Student: The target is the Transposase IS116/IS110/IS902 C-terminal domain-containing protein from Pseudomonadota.

Target sequence: MRFESAEKSPLLLALCCTLRSLAKRWQALAEELTQLDELLDNLTQEYAGSLRRQFGVDPQTAAILLAVAGDNPERLKNEAAHASLCGVNPLPVSSGKTIRYRLNRGGSREANNALWTIVLVRMRSDPRTKVYVQRRTGEGLSTKEILRCLERYIVRELYPLILTDLGRAQLRPLK

Starting binder: DRDAQRVALARALLVIILVRAVVRLELADASPGDDGGRRRRRRVFRDSRRRIAFARRMLRRLRRRLAQ

Co-folded model of the target and the binder:
Amino acid sequence: MRFESAEKSPLLLALCCTLRSLAKRWQALAEELTQLDELLDNLTQEYAGSLRRQFGVDPQTAAILLAVAGDNPERLKNEAAHASLCGVNPLPVSSGKTIRYRLNRGGSREANNALWTIVLVRMRSDPRTKVYVQRRTGEGLSTKEILRCLERYIVRELYPLILTDLGRAQLRPLK
Amino acid sequence: DRDAQRVALARALLVIILVRAVVRLELADASPGDDGGRRRRRRVFRDSRRRIAFARRMLRRLRRRLAQ
């Protein structure tokens, strides 16, 4: 079938117009997503600067961590409470299933997912983290055990930074 | 006062996260010819729906606190 005959068929013309309209909508959505990413980047640089300077923390991750922490001020009273909010708990080691069920202890799934994203980026791209993984592997730890250790170290590292960024959050005074 | 500022910042971030997740969902849905990314598109759909639900829950909680 030849598409150069489309103008003689009302059905084919309608199909072409519809597909062109969908393509335009796709382009508009892509532009909007870019603008939203820039907005998050700017806001997290301004209000989550301490978090954003950490390796593996991007605008999405910083925004989620800051929003979850800000909505749960009672869980920021100490490092352990914040770790629990992020779904990172010291649990008896028996199997890998303990890690999967920490979310059922009142932790935020989205905060945990954000933290996990940072772990993965650091394992892939951070030389310091690669050296750490290499060392712990030589000590006999499994990959799952090492990932759990990384998650705990990172959440402890982020806790004071989250307090700093939340403490410096200065929006216009409410009237 | 400090708590009010923290809530306002959290609310702004959550609204942006919500709108971004909606746009990502619509973009994935509006991509008619991408057969090579079916697994990736399904993951984007799932992740976006989860993030929308999260942001809506958090915004409802923040609205109740501000109404106090």

Tutor: The structures and binding effects here are model predictions, so experiments might show something different.

Student: How does M58V compare with the starting design: better, worse or equivalent?

Tutor: Worse, by prediction. Met58, on the binder's second helix, lies against the target's Val68 and Asp71. The shorter valine keeps only Asp71, so the position probably needs reach to cover that hydrophobic neighbor.

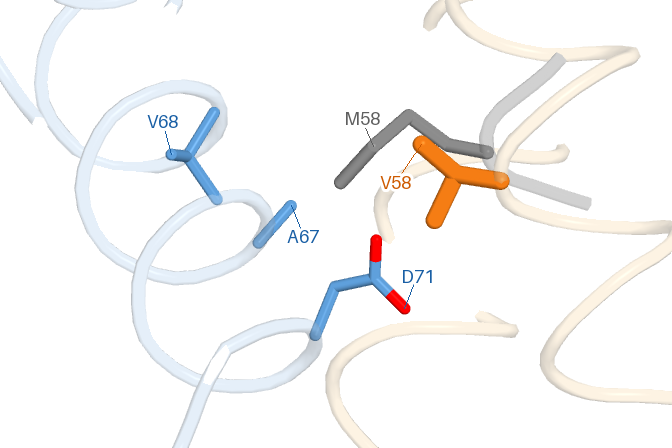
M58V near the target's Ala67, Val68 and Asp71, with the old side chain gray, the new one orange and target residues blue. Only one of the repeated predictions is pictured each time, with dashes for its possible hydrogen bonds; the description keeps to bonds found in a majority of the models.

Student: If the binder carried L62I, would binding get stronger?

Tutor: No, it is predicted to weaken sharply. Leu62, also on the second helix, only grazes the target's Asp71, yet isoleucine leaves no reliable bound arrangement. So faint a contact doesn't explain the loss.

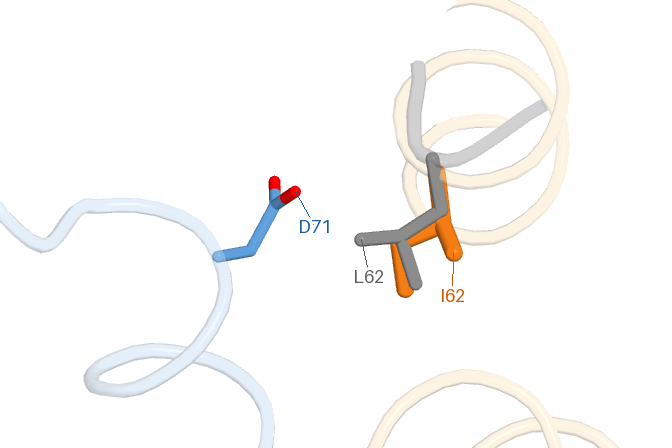
L62I, overlaid on the earlier design's pose, near the target's Asp71.

Student: Which direction does binding move with R50Y?

Tutor: Far downward, in the model. The binder's Arg50 rests against the target's Arg109 and forms a salt bridge with its Glu110. With tyrosine, the binder cannot be placed with confidence, perhaps because a neutral ring cannot replace that charge pairing.

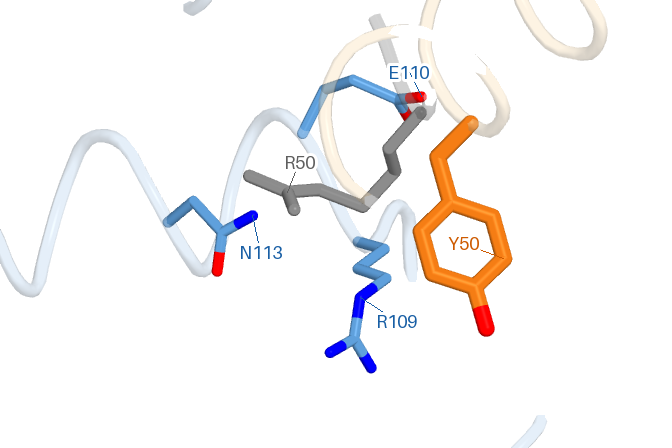
R50Y beside the target's Arg109, Glu110 and Asn113.

Student: Is Q5N better, worse or equivalent?

Tutor: Better, as computed. Gln5, early in the binder's first helix, just brushes the target's Ala169, Gln170 and Leu171. Asparagine settles against Gln170 and hydrogen-bonds to its backbone, suggesting that the shorter amide fits the spacing. Elsewhere, binder Pro32 meets target Trp26, while binder Arg51 loses a hydrogen bond to target Gln60. This variant becomes the working design.

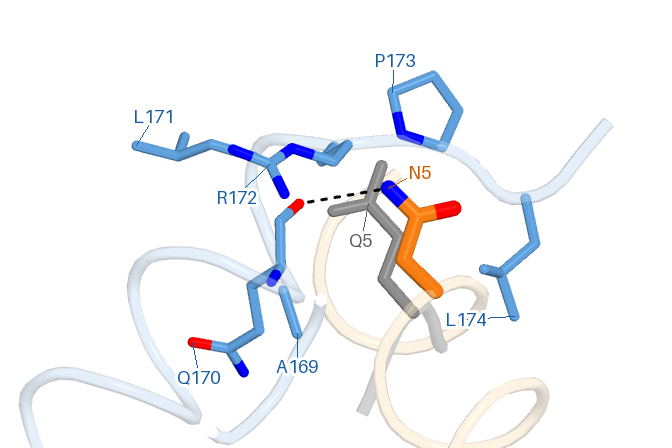
Q5N beside the target's stretch from Ala169 to Leu174, including Gln170.

Student: Would L9A strengthen binding?

Tutor: No, the model expects it to weaken. The binder's Leu9 sits against the target's Tyr47. Alanine still touches the ring but offers less hydrophobic surface, and the binder's Asn5 loses its new hydrogen bond. Leucine may help seat this end of the helix, and it stays.

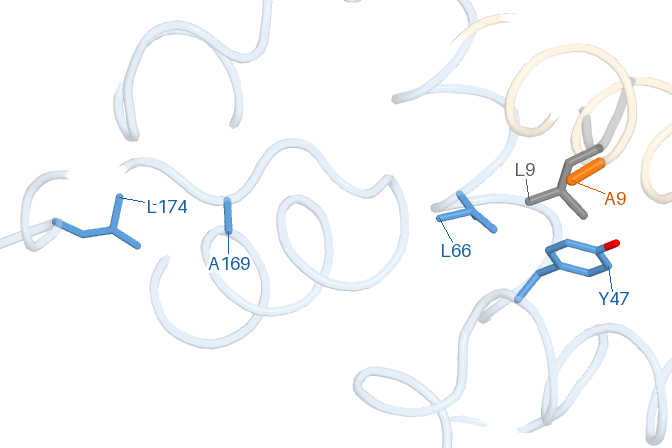
L9A among the target's Tyr47, Leu66, Ala169 and Leu174.

Student: Which way does binding go with R65H?

Tutor: Downward, by prediction. Arg65, late in the binder's second helix, makes a salt bridge with the target's Asp71 and a hydrogen bond to its backbone. Histidine, shorter and mostly neutral, holds no lasting contact. The salt bridges from binder Arg50 and Arg51 to target Glu110 also go, so the effect seems to spread along the helix.

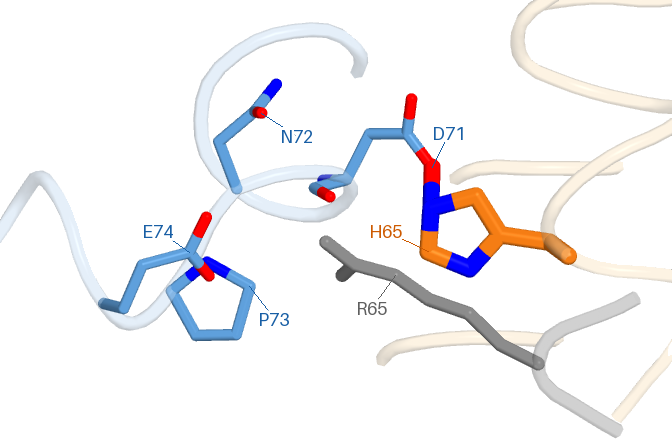
R65H near the target's Asp71, Asn72, Pro73 and Glu74.

Student: How would you rate N5L?

Tutor: Much worse, as modelled, with no dependable pose. Leucine is about the size of the binder's Asn5, but its side chain cannot hydrogen-bond to the backbone of target Gln170. Taken with the glutamine result, this suggests that both polarity and length matter.

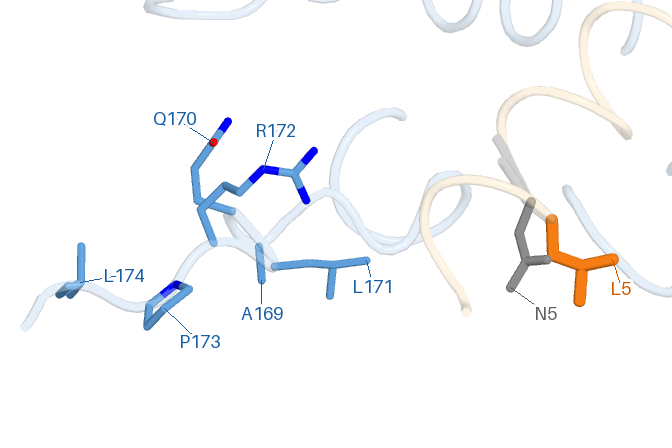
N5L beside the target's Gln170 and its neighbors from Ala169 to Leu174.

Student: If the binder carried A8G, would it bind more tightly?

Tutor: No, predicted binding stays about the same. The binder's Ala8 touches the target's Leu174, which glycine hardly reaches. That small contact apparently contributes little. The working design keeps alanine.

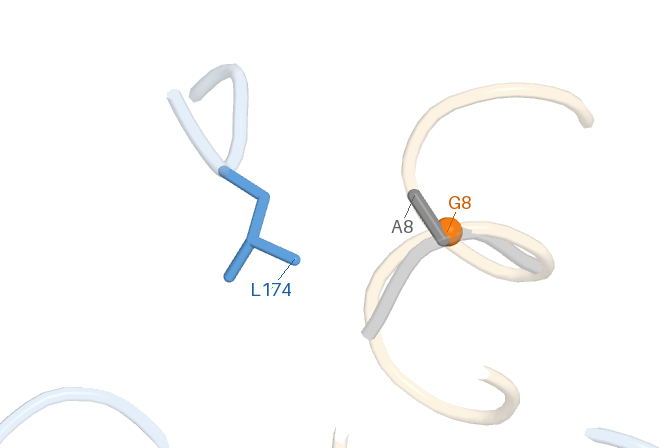
A8G next to the target's Leu174.

Student: Where does V23I take binding?

Tutor: Nowhere; the prediction stays flat. Val23, on the binder's first helix, nestles against the target's Leu29, Glu32, Leu33 and Leu36. Isoleucine keeps all but Leu36. Either branched hydrocarbon seems to suit this leucine-rich surface, and valine remains.

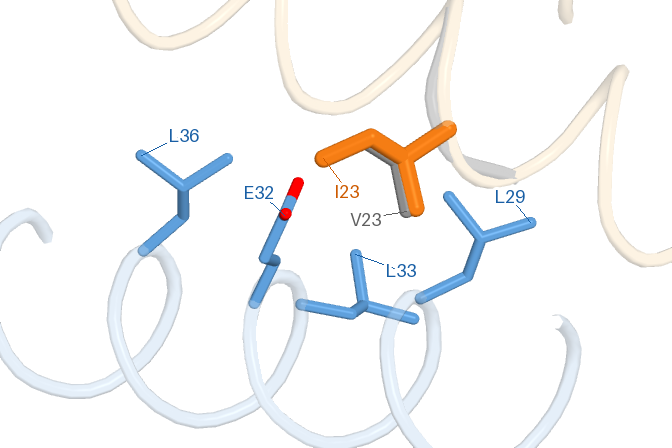
V23I against the target's Leu29, Glu32, Leu33 and Leu36.

Student: Does R61L make a better, worse or equivalent binder?

Tutor: A far worse one, by prediction. The binder's Arg61 forms a salt bridge with the target's Asp71, whereas leucine finds no stable partner. The binder's Arg50, Phe54 and Met58 lose contacts too, so the charge pair may help anchor the second helix.

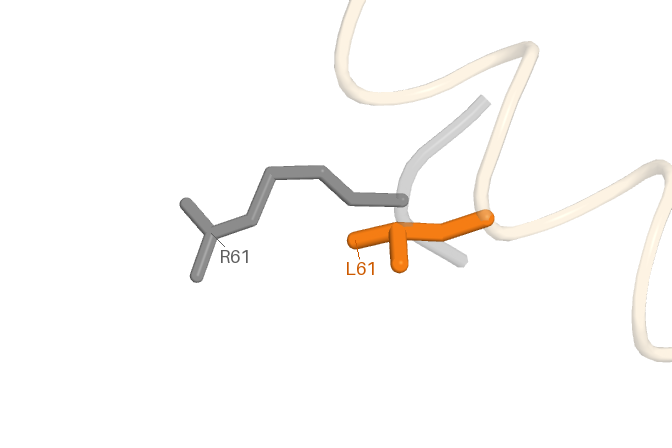
R61L, with the old binder overlaid on the new pose and no target residue close enough to draw.

Student: Would binding get stronger with I16R?

Tutor: No, computed binding weakens greatly. Ile16, midway along the binder's first helix, lies on the target's Leu39 and Leu40. Arginine yields no trustworthy pose, plausibly because a charge is costly to bury among leucines.

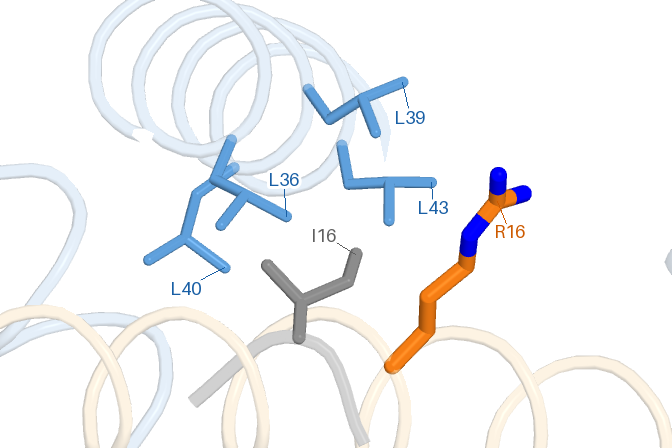
I16R, overlaid on the earlier design's pose, near the target's Leu36, Leu39, Leu40 and Leu43.

Student: Which direction does binding move with V23H?

Tutor: Steeply downward, in the model. Histidine keeps the target neighbors of the binder's Val23 and even adds a hydrogen bond to Glu32, so local contacts alone don't explain it. Since isoleucine is tolerated, a polar ring may be a poor match for the leucines. Farther away, binder Arg6 loses its hydrogen bond to the backbone of target Gly70.

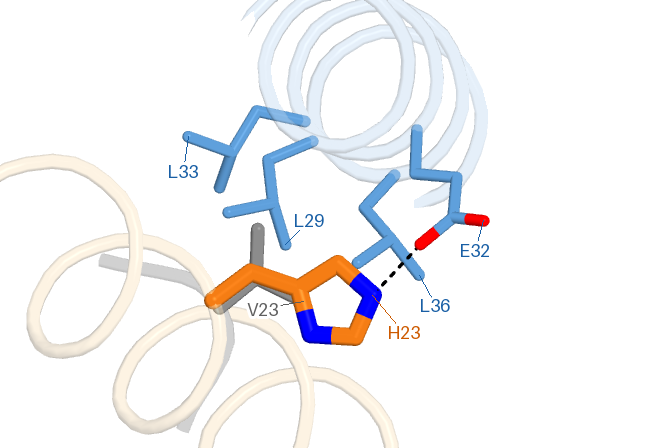
V23H against the target's Leu29, Glu32, Leu33 and Leu36.

Student: How does R61F rate against the working design?

Tutor: Far worse, as predicted, and no convincing complex emerges. Like leucine, phenylalanine removes the salt bridge from binder Arg61 to target Asp71. Both results point to a need for charge that hydrophobic bulk cannot meet.

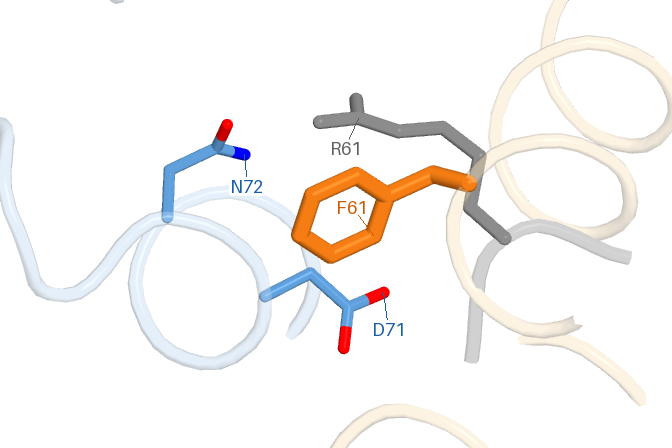
R61F near the target's Asp71 and Asn72.

Student: If the binder carried V19A, would its binding strengthen?

Tutor: Yes, it is predicted to. Valine and alanine at binder position 19 both contact the target's Leu36. Farther along, binder Leu27 gains target Leu33, and binder Ser31 hydrogen-bonds to target Trp26 as binder Pro32 lets go. Alanine favors helices and may let this one settle more comfortably, though the contacts don't establish that. It joins Q5N in the working design.

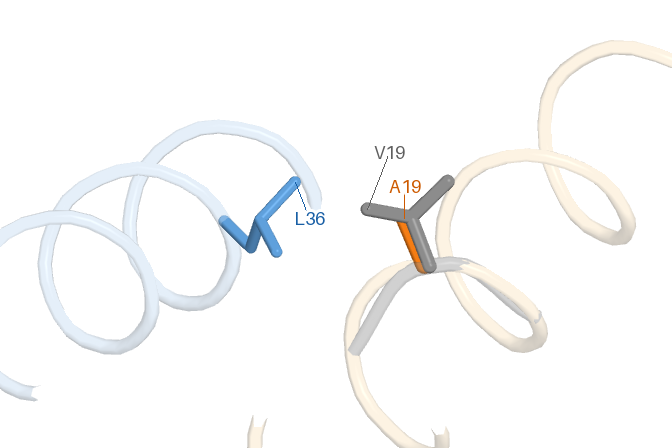
V19A next to the target's Leu36.

Student: Which way does R51L move binding?

Tutor: Neither way; computed binding is roughly level. The binder's Arg51 forms a salt bridge with the target's Glu110, while leucine only skims the target's Gln60, Ile64 and Glu110. This bridge looks dispensable, perhaps because binder Arg50 can pair with the same glutamate. The edit is not carried forward.

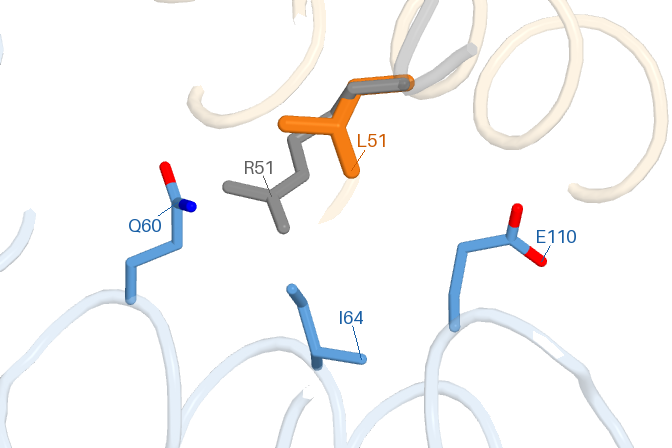
R51L near the target's Gln60, Ile64 and Glu110.

Student: Is L27M better, worse or equivalent?

Tutor: Equivalent, by prediction. Leucine and methionine at binder position 27 both cover the target's Trp26, Leu29, Ala30 and Leu33, so either hydrophobic chain seems adequate. Binder Ser31 loses its hydrogen bond to Trp26 at no evident cost. Leucine stays.

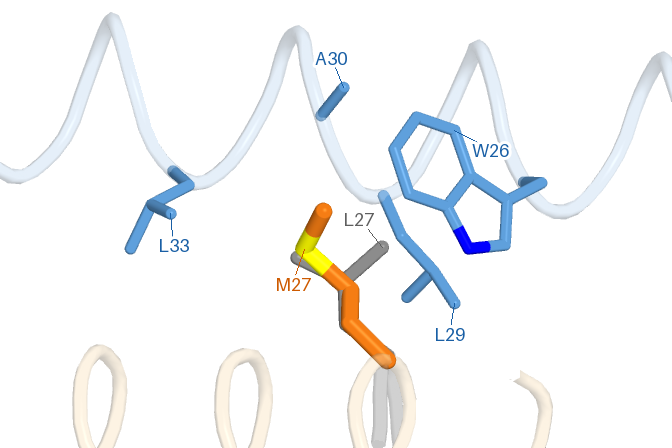
L27M against the target's Trp26, Leu29, Ala30 and Leu33.

Student: Would A10M make binding stronger?

Tutor: Yes, the model expects so. Ala10, on the binder's first helix, scarcely meets the target's Ala67. Methionine extends to the target's Gly70 and Asp71, and binder Leu9 gains contact with target Leu43. The long, flexible chain probably fills space that alanine leaves open. The working design takes this edit.

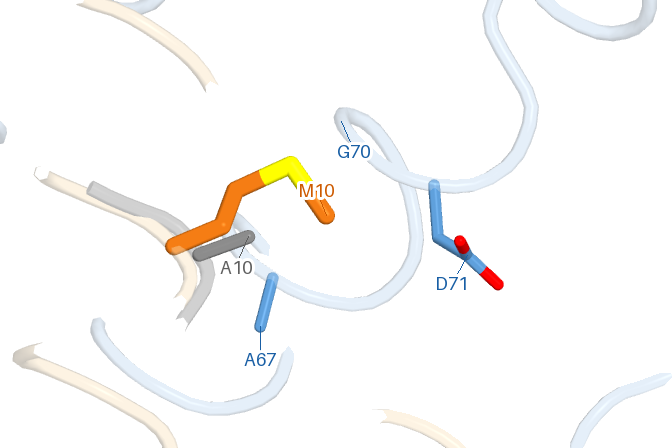
A10M near the target's Ala67, Gly70 and Asp71.

Student: Which design is best overall?

Tutor: The one carrying Q5N, V19A and A10M. It is predicted to bind far better than the starting design, with a confidently modelled interface.

Final binder: DRDANRVALMRALLVIILARAVVRLELADASPGDDGGRRRRRRVFRDSRRRIAFARRMLRRLRRRLAQ

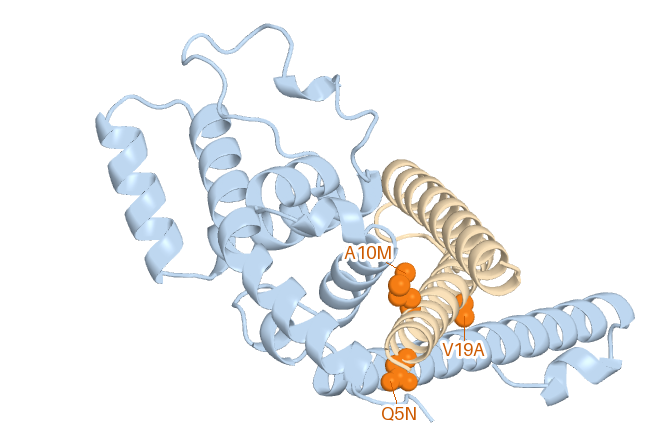
The final complex, with the target pale blue, the binder pale orange and side chains that differ from the start as orange spheres.

Student: What does this target want from a binder?

Tutor: The predictions favor a hydrophobic face on the binder's first helix, laid along the target's leucines and Tyr47. That means Leu9, Ile16, valine or isoleucine at 23, and leucine or methionine at 27. The binder's Leu13, Leu14 and Ile17 also pack there, and its Arg20 and Glu26 pair with the target's Asp37 and Arg25, though no edit tests these.

Size preferences vary along that helix: a short amide at 5 for the backbone of target Gln170, a long methionine at 10 and a small alanine at 19.

On the binder's second helix, the predictions favor Arg50 facing the target's Glu110, Arg61 and Arg65 facing its Asp71, and the reach of Met58. Binder positions 8 and 51 look more forgiving.

They argue against replacing the arginines at binder positions 50, 61 and 65 with uncharged residues, shortening 9 or 58, or putting leucine at 5, isoleucine at 62, a charge at 16 or a polar ring at 23, even one that adds a hydrogen bond.